The starting design is an 89-residue helical minibinder, modelled against a rhodanese domain-containing protein from Paenibacillus.

Target sequence, which may be one domain of the protein: MKYIVPLLMLLALVTGCSGGSDEGSPEASEFLASKGYTVVSHKGGVVRYVLNGRLLASMPYMKDWALQEVDPTPYVGQTVEIERYVVTGHPLGAGEINVSVFLSGGKPIGGISFPPGESSEEASRSLDGRTLEEVTGKPMEAWQAEWLAKYGG

Starting binder sequence: SKPLTDDEKSAILFVKYFIQALQRGWPDVAAVALQTFIELIKDIPKYKELAEALLENLEKEDLKALIDFYKKNKEDFPQLKDYIKEIEQ

Structure prediction before any mutation:
């Protein structure tokens, strides 16, 4: 069975915006610099989504938002843009560290970081390098259950 | 063979997230995951043809390019085996 509906929605996302910049947002670079990180490069491209309850109930987006220690509710219905960067001077290590900055309305609203050599989304940490357990004070199963009870739906 | 880069490792996870969203009947979440997959691979030379084929086949509403890519490279991506079987059906 073919998965036709998601491809139509993807077409709207990919073909609807041709104005993206490979250099990234100056605001995101300034945000990272304000944290003490030195931007080495922008990794190109921008991922966009309109935040909703389905995204908040799906990995990796529920983890992304749990790592921010903010109530996601004010951002529901807003377009979130994700820009990827390489930085140095980061707590996770002496070398280059991959980070993502989340923006809404052109304003940085948070981010995540990835340990060196484990930069898959399952290894993501808060922008300053804390694990989800360190941020929430809870093991994975407990925070996920509470999160889904509050925001899933 | 060469170890997978960080972007390749993340890309494999976004195929997983894409399939999970399809299974839940959430095409909007699935579209975000597939967008992310394409963004992760589009600037990697050995995946340039895959990225172009996925973009081209969006008009045809077909995942054949992803399935063909897996079959040609299956020894490099054993993690995708079960996910690709899901979309072949």
């Amino acid at each position: 069975m073919k998965y036709i509906v998601p491809l139509l929605m993807l077409l709207a996302l990919v073909t609807g915006c041709s104005g993206g910049s490979d250099e990234g947002s100056p605001e995101a670079s300034e945000f990272l610099a304000s944290k003490g990180y030195t931007v080495v490069s922008h990794k190109g491209g921008v991922v966009r989504y309109v935040l909703n309850g389905r995204l908040l109930a799906s990995m990796p987006y529920m983890k992304d938002w749990a790592l921010q220690e903010v109530d996601p509710t004010p951002y529901v219905g807003q377009t979130v843009e994700i820009e990827r960067y390489v930085v140095t001077g980061h707590p996770l290590g002496a070398g280059e560290i991959n980070v993502s900055v989340f923006l809404s309305g052109g304003k940085p609203i948070g981010g995540i970081s990835f340990p060196p050599g484990e930069s898959s989304e399952e290894a993501s940490r808060s922008l300053d390098g804390r694990t989800l357990e360190e941020v929430t004070g809870k093991p994975m199963e407990a925070w996920q259950a509470e999160w889904l009870a509050k925001y899933g739906g | 063979s060469k170890p997978l880069t960080d972007d390749e490792k993340s890309a494999i996870l976004f195929v997983k997230y894409f399939i999970q969203a399809l299974q839940r009947g959430w095409p909007d979440v699935a579209a975000v995951a597939l967008q992310t997959f394409i963004e992760l691979i589009k600037d990697i030379p050995k995946y340039k043809e895959l990225a172009e084929a996925l973009l081209e086949n969006l008009e045809k509403e077909d995942l054949k390019a992803l399935i063909d890519f897996y079959k040609k490279n299956k020894e490099d991506f054993p993690q995708l085996k079960d996910y690709i079987k899901e979309i072949e059906q």

The binder's first helix lies along target residues G117 to E122 and reaches across to A57, M59 and P60. Its second helix covers the target's V47, Y49, R54, L55 and Y61, with a salt bridge from binder D28 to target R54. The third helix meets the hydrophobic stretch near the target's N-terminus.

Every structure and binding outcome here is a computed prediction, not a measurement. Each mutant is made from, and compared with, the best design so far, called the parent sequence.

## Mutant 1: V29F

Binder V29, in the second helix, rests against target R54 and L55. Does V29F bring about stronger predicted binding than that of the starting design?

Result: No, predicted binding weakens greatly, and V29 stays. The mutant cannot be placed on the target with confidence, so its contacts are unknown. A phenyl ring is probably too large for the space that valine fills.

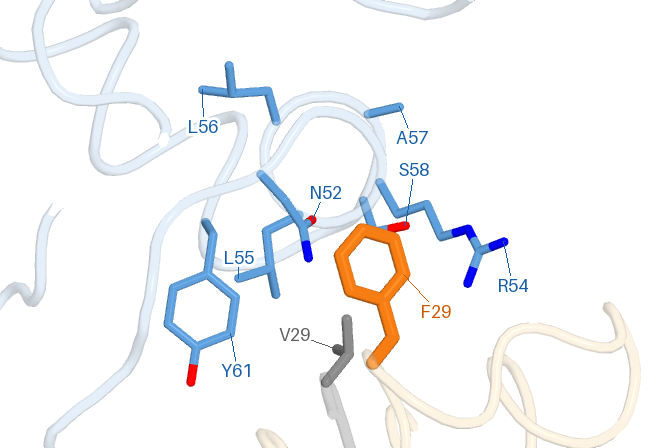
V29F, with the old side chain in gray, the new one in orange and target residues, including R54, L55 and Y61, in blue. Only one of the repeated predictions is pictured each time, with dashes for its possible hydrogen bonds; only those that persist from model to model count as bonds in the text.

## Mutant 2: L13F

In the binder's first helix, L13 lies against target S120, E121 and E122. Is the L13F mutant predicted to bind less well than the parent sequence?

Result: No, it is predicted to bind about as well, and the parent is unchanged. The ring touches S120 and E122 but not E121, while binder S10 and E39 lose contacts with target S119 and V47, respectively. This polar patch seems to offer little to a larger hydrophobic group.

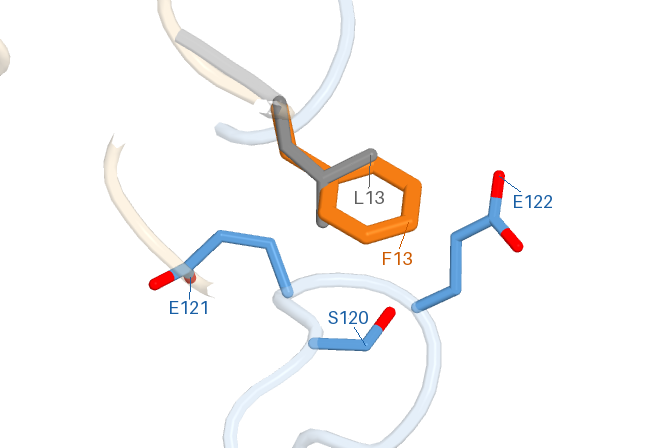
L13F beside target S120, E121 and E122.

## Mutant 3: A33D

Binder A33, in the second helix, only grazes target Y61. Will A33D let the binder engage the target more strongly in the model?

Result: Yes, modelled binding is stronger, and A33D enters the parent sequence. The aspartate forms a hydrogen bond with Y61. A carboxylate is a good partner for a tyrosine hydroxyl, which may outweigh the contacts lost along the first helix, including a salt bridge from binder K16 to target E122.

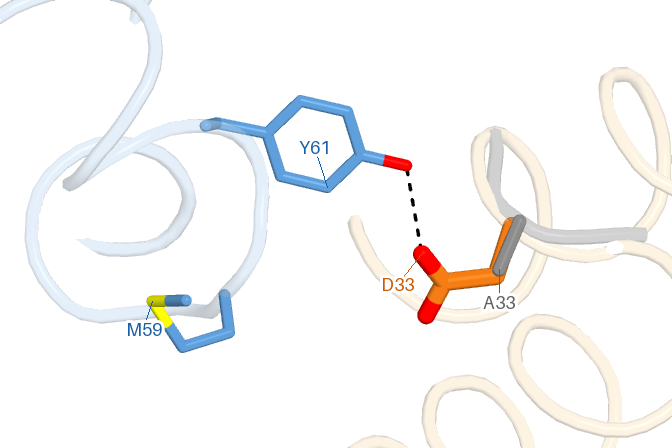
A33D with target M59 and Y61.

## Mutant 4: E39Q

Farther along the second helix, binder E39 leans on V47 in a target strand. Does E39Q bring about stronger predicted binding than that of the parent sequence?

Result: No, predicted binding roughly matches the parent's, and the mutation is dropped. Q39 lies against target G45 and makes a backbone hydrogen bond to target R84, but binder R24 and T36 lose their contacts with target A57 and V47. The gains and losses may cancel.

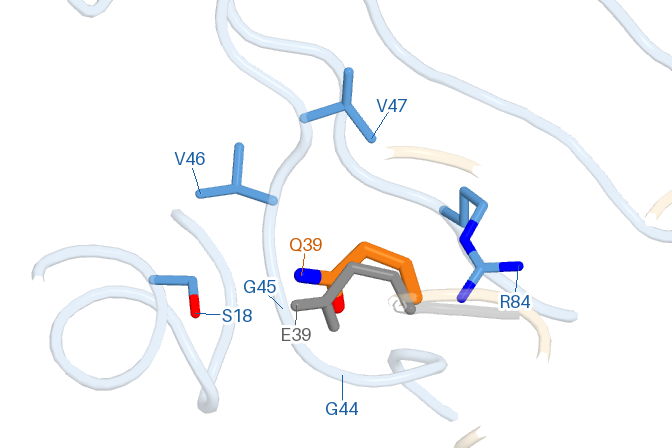
E39Q near target G45, V47 and R84, with the old binder laid onto the new pose.

## Mutant 5: V32L

Binder V32, in the second helix, nestles among target Y49, L55 and Y61. Is the V32L mutant expected to bind less well than the parent sequence?

Result: Yes, it is expected to bind less well, so valine remains. Leucine touches the same residues, but the binder shifts position. The likely reason is that this hydrophobic site is already filled, and a longer side chain displaces the helix.

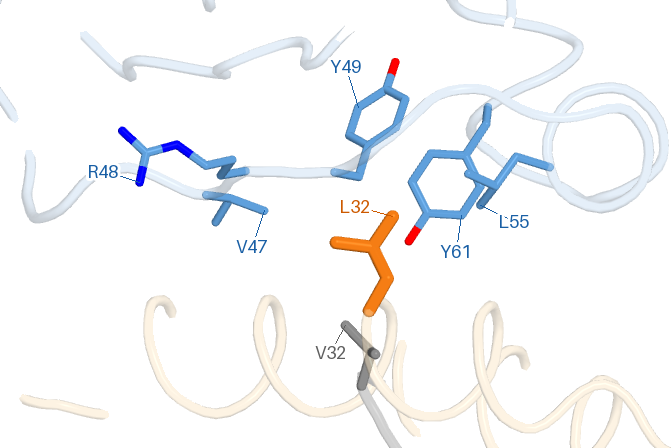
V32L among target Y49, L55 and Y61, with the old binder superimposed on the new pose.

## Mutant 6: R24Y

Binder R24, late in the first helix, hydrogen-bonds to the backbone of target A57. Will R24Y give stronger predicted engagement of the target?

Result: No, predicted engagement is weaker, and R24 is kept. The tyrosine finds no lasting contact, and renewed contacts from binder D6 and P27 to target S119 and P6 do not compensate. Arginine's long, flexible side chain probably reaches a backbone carbonyl that a rigid ring cannot.

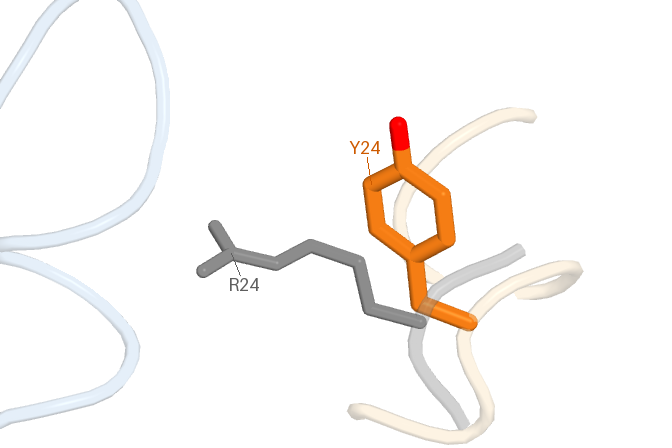
R24Y, with the old binder laid onto the new pose and no target residue near enough to draw.

## Mutant 7: Q35Y

Binder Q35, in the second helix, sits against target V47. Does Q35Y strengthen computed binding relative to the parent sequence?

Result: No, computed binding is about level, and the parent stands. Y35 has no stable target partner, the pose moves, and binder E39 also leaves V47. The contacts do not explain why these losses cost so little.

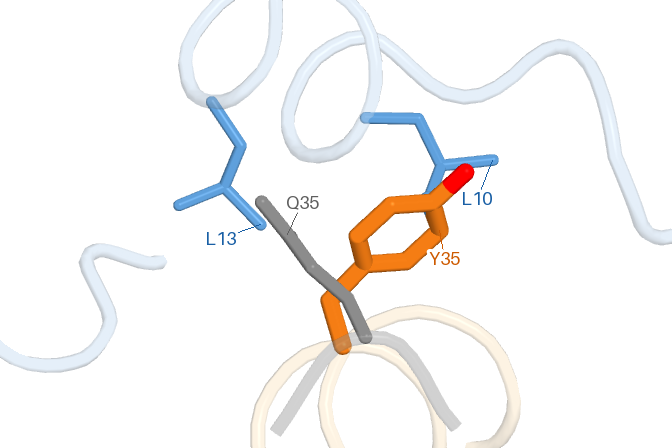
Q35Y with target L10 and L13, the old binder overlaid on the new pose.

## Mutant 8: E39Y

The parent still has glutamate at position 39, touching target V47. Is the E39Y mutant predicted to bind less well than the parent sequence?

Result: No, it is predicted to bind better, and E39Y is carried forward. Y39 lies across target K43, G44, G45 and V46 and hydrogen-bonds to the K43 backbone. The binder shifts: its T36 moves from target V47 to V46, and its D6 and D33 gain hydrogen bonds to target S119 and Y61. Glycines leave the backbone exposed, which plausibly suits a flat ring better than it suits glutamate or glutamine.

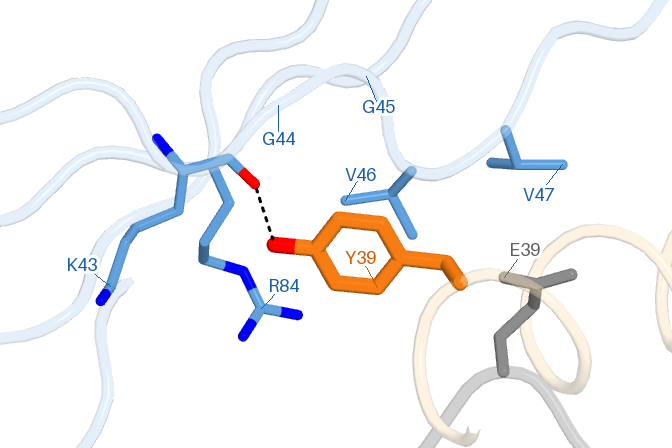
E39Y alongside target K43 to V47 and R84.

## Mutant 9: E61R

Binder E61, in a loop, touches target I4 and L7 in the starting design but has no regular partner in the current parent. Will E61R let the binder engage more strongly in the model?

Result: No, modelled binding is weaker, and this mutant is set aside. Arginine makes no regular target contact either, so the contacts leave the cost of this charge reversal unexplained.

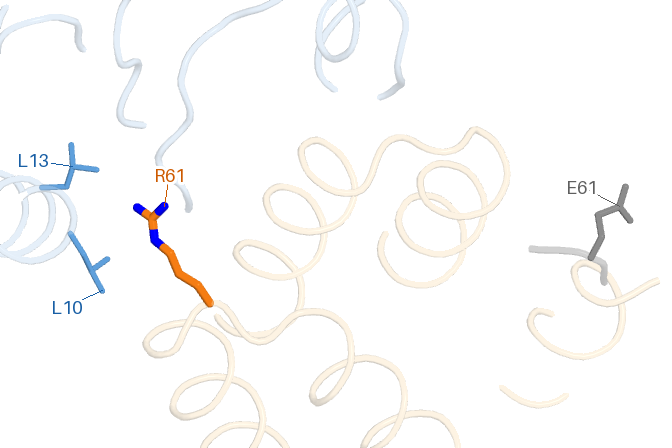
E61R with target L10 and L13, the old binder laid onto the new pose.

## Mutant 10: I38V, I41V and E61R

Binder I38 and I41, in the second helix, and E61, in its loop, all lack lasting target contacts. Do I38V, I41V and E61R together bring about stronger predicted binding than that of the parent sequence?

Result: Yes, stronger binding is predicted, and all three mutations join the parent. The pose shifts, V38 meets target V14, and binder D6 no longer sits close to the like-charged target E118. V41 and R61 form no steady contacts. New hydrophobic packing and less repulsion may both help, but no single mutation can take the credit. Since E61R alone is unfavorable, the gain appears to need one or both valines.

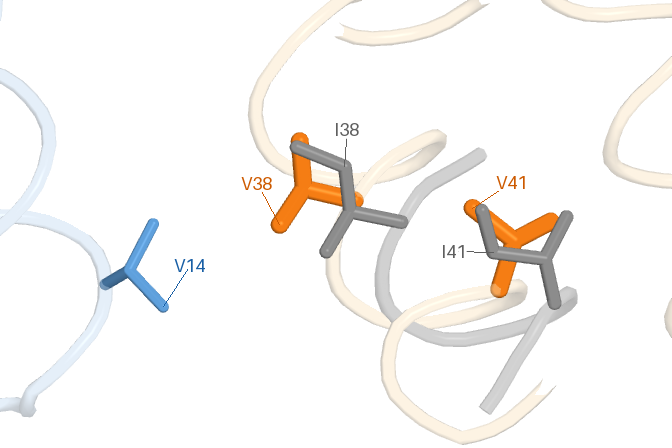
I38V and I41V with target V14.

## Mutant 11: E59Q

Binder E59, in the third helix, has no consistent contact with the target. Is the E59Q mutant expected to bind less well than the parent sequence?

Result: No, it is expected to bind about as well, and E59 stays. Glutamine likewise finds no partner. Elsewhere, binder D7 gains a hydrogen bond to target S119, while binder D6 again approaches the negative charge of target E118. The charge at position 59 seems to matter little.

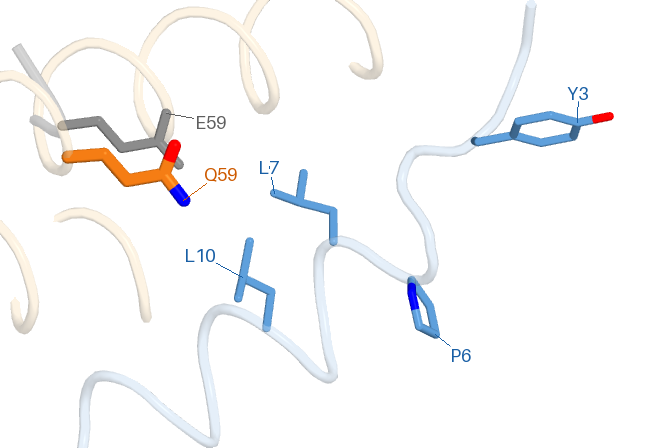
E59Q with target Y3, P6, L7 and L10.

## Mutant 12: S10Y

Binder S10, in the first helix, only brushes target S119, S120 and E121. Will S10Y make predicted engagement stronger?

Result: No, predicted engagement is about as strong, and the mutation is not kept. Y10 reaches target F114 and the binder moves, its D7 forming salt bridges with target K43 and R84. Binder L13, F14 and T36 lose contacts with target E122, E121 and V46, respectively, so the large ring seems to trade one set of interactions for another.

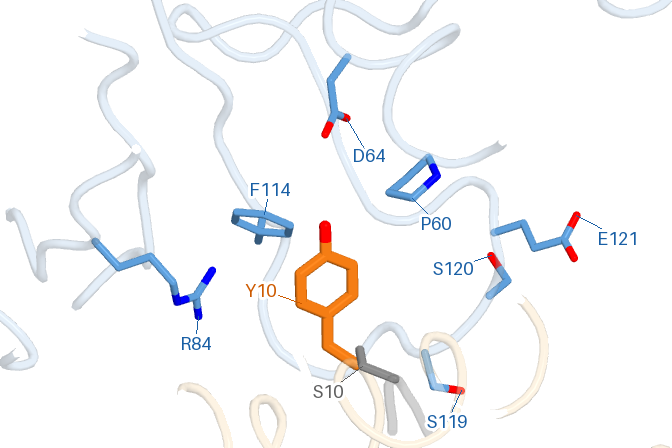
S10Y amid target residues including R84, F114 and S119 to E121.

## Mutant 13: S10N

Asparagine is a more modest, polar replacement for the same binder serine, which lightly touches target S119 to E121. Does S10N bring about stronger computed binding than that of the parent sequence?

Result: No, computed binding is much the same, and serine remains. N10 hydrogen-bonds to the backbone of target S119 and E121 and rests on S120 and E121. These bonds may merely replace ones that the same groups would make with water.

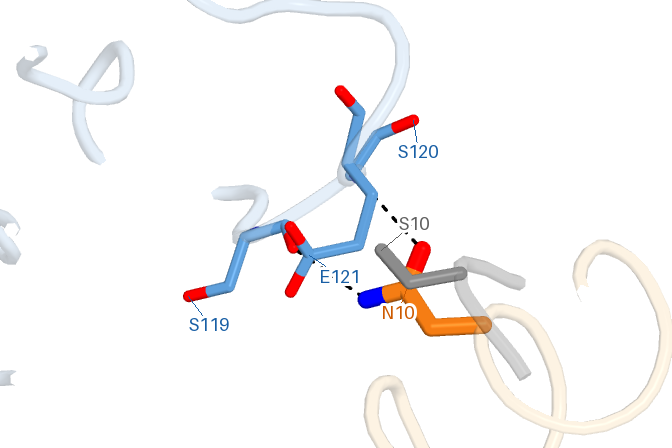
S10N beside target S119, S120 and E121.

## Mutant 14: Y39F

Binder Y39 covers target K43 to V46 and hydrogen-bonds to the K43 backbone. Is the Y39F mutant, which lacks the hydroxyl, predicted to bind less well than the parent sequence?

Result: No, it is predicted to bind about equally well, and the parent keeps tyrosine. F39 loses the hydrogen bond but covers the same stretch and also touches target R84. This suggests that the ring supplies most of the benefit at this position.

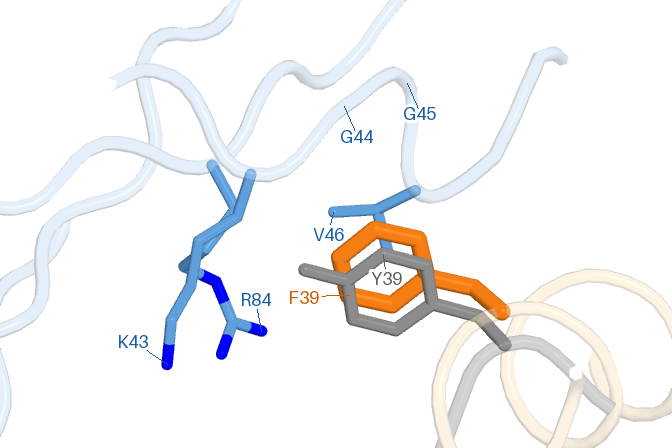
Y39F against target K43 to V46 and R84.

## Mutant 15: D6H, Y17T and K60Y

In the first helix, binder D6 lies on target G117 to S119 and hydrogen-bonds to the E118 backbone, while binder Y17 rests on target M59 and P60. Binder K60, in the third helix, has no stable contact. Will D6H, Y17T and K60Y together let the binder engage more strongly in the model?

Result: No, modelled binding is far weaker, and none of the three is kept. H6 stays on the same target loop, with hydrogen bonds to G117 and S119. T17 only skims M59, and Y60 hardly reaches target Y3. Losing the aromatic cover over M59 and P60 is a plausible cause, though the mutations are not tested separately.

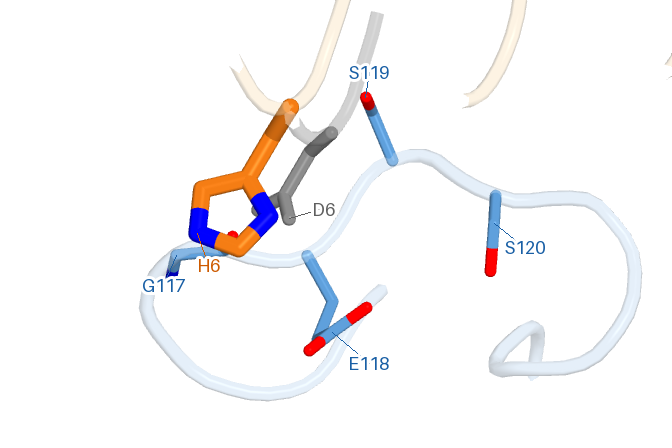
D6H beside target G117 to S120.

## The final design and what the target favors

The best design overall is mutant 10, which carries A33D, I38V, E39Y, I41V and E61R. It is predicted to bind far better than the starting design, and its interface is modelled with confidence.

Final binder sequence: SKPLTDDEKSAILFVKYFIQALQRGWPDVAAVDLQTFVYLVKDIPKYKELAEALLENLEKRDLKALIDFYKKNKEDFPQLKDYIKEIEQ

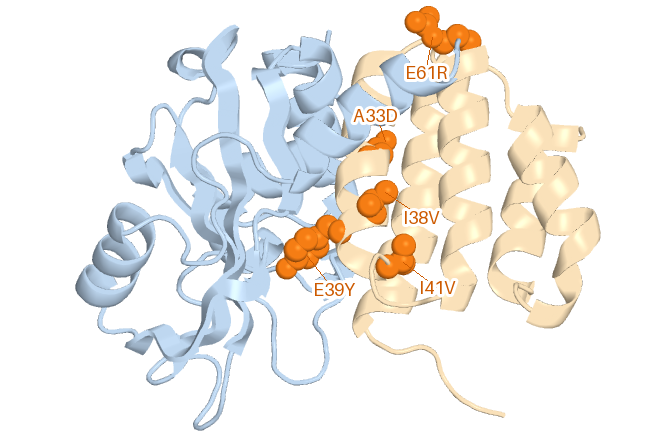
The whole final complex, with the target in pale blue, the binder in pale orange and side chains that differ from the start as orange spheres.

The predictions favor a closely fitted second helix on the binder. They prefer valine to the larger residues tried at positions 29 and 32, around target L55, and an aspartate at 33 that can hydrogen-bond to target Y61. At 39 they favor an aromatic ring, either tyrosine or phenylalanine, over target K43 to V46. Binder V38, which touches target V14, is supported only in combination with V41 and R61.

Around this core, the predictions favor keeping binder R24 for its bond to the target A57 backbone, and possibly Y17 for its ring over target M59 and P60. Binder W26 and D28 at target R54, and binder F14 at target P60, also belong to the modelled interface, although no mutant tests them.

The changes to avoid, by these predictions, are added bulk at binder positions 29 and 32, tyrosine at 24, E61R alone, and the combination of D6H, Y17T and K60Y. The substitutions tried at 10, 13, 35 and 59 bring no clear predicted gain, even where they add contacts.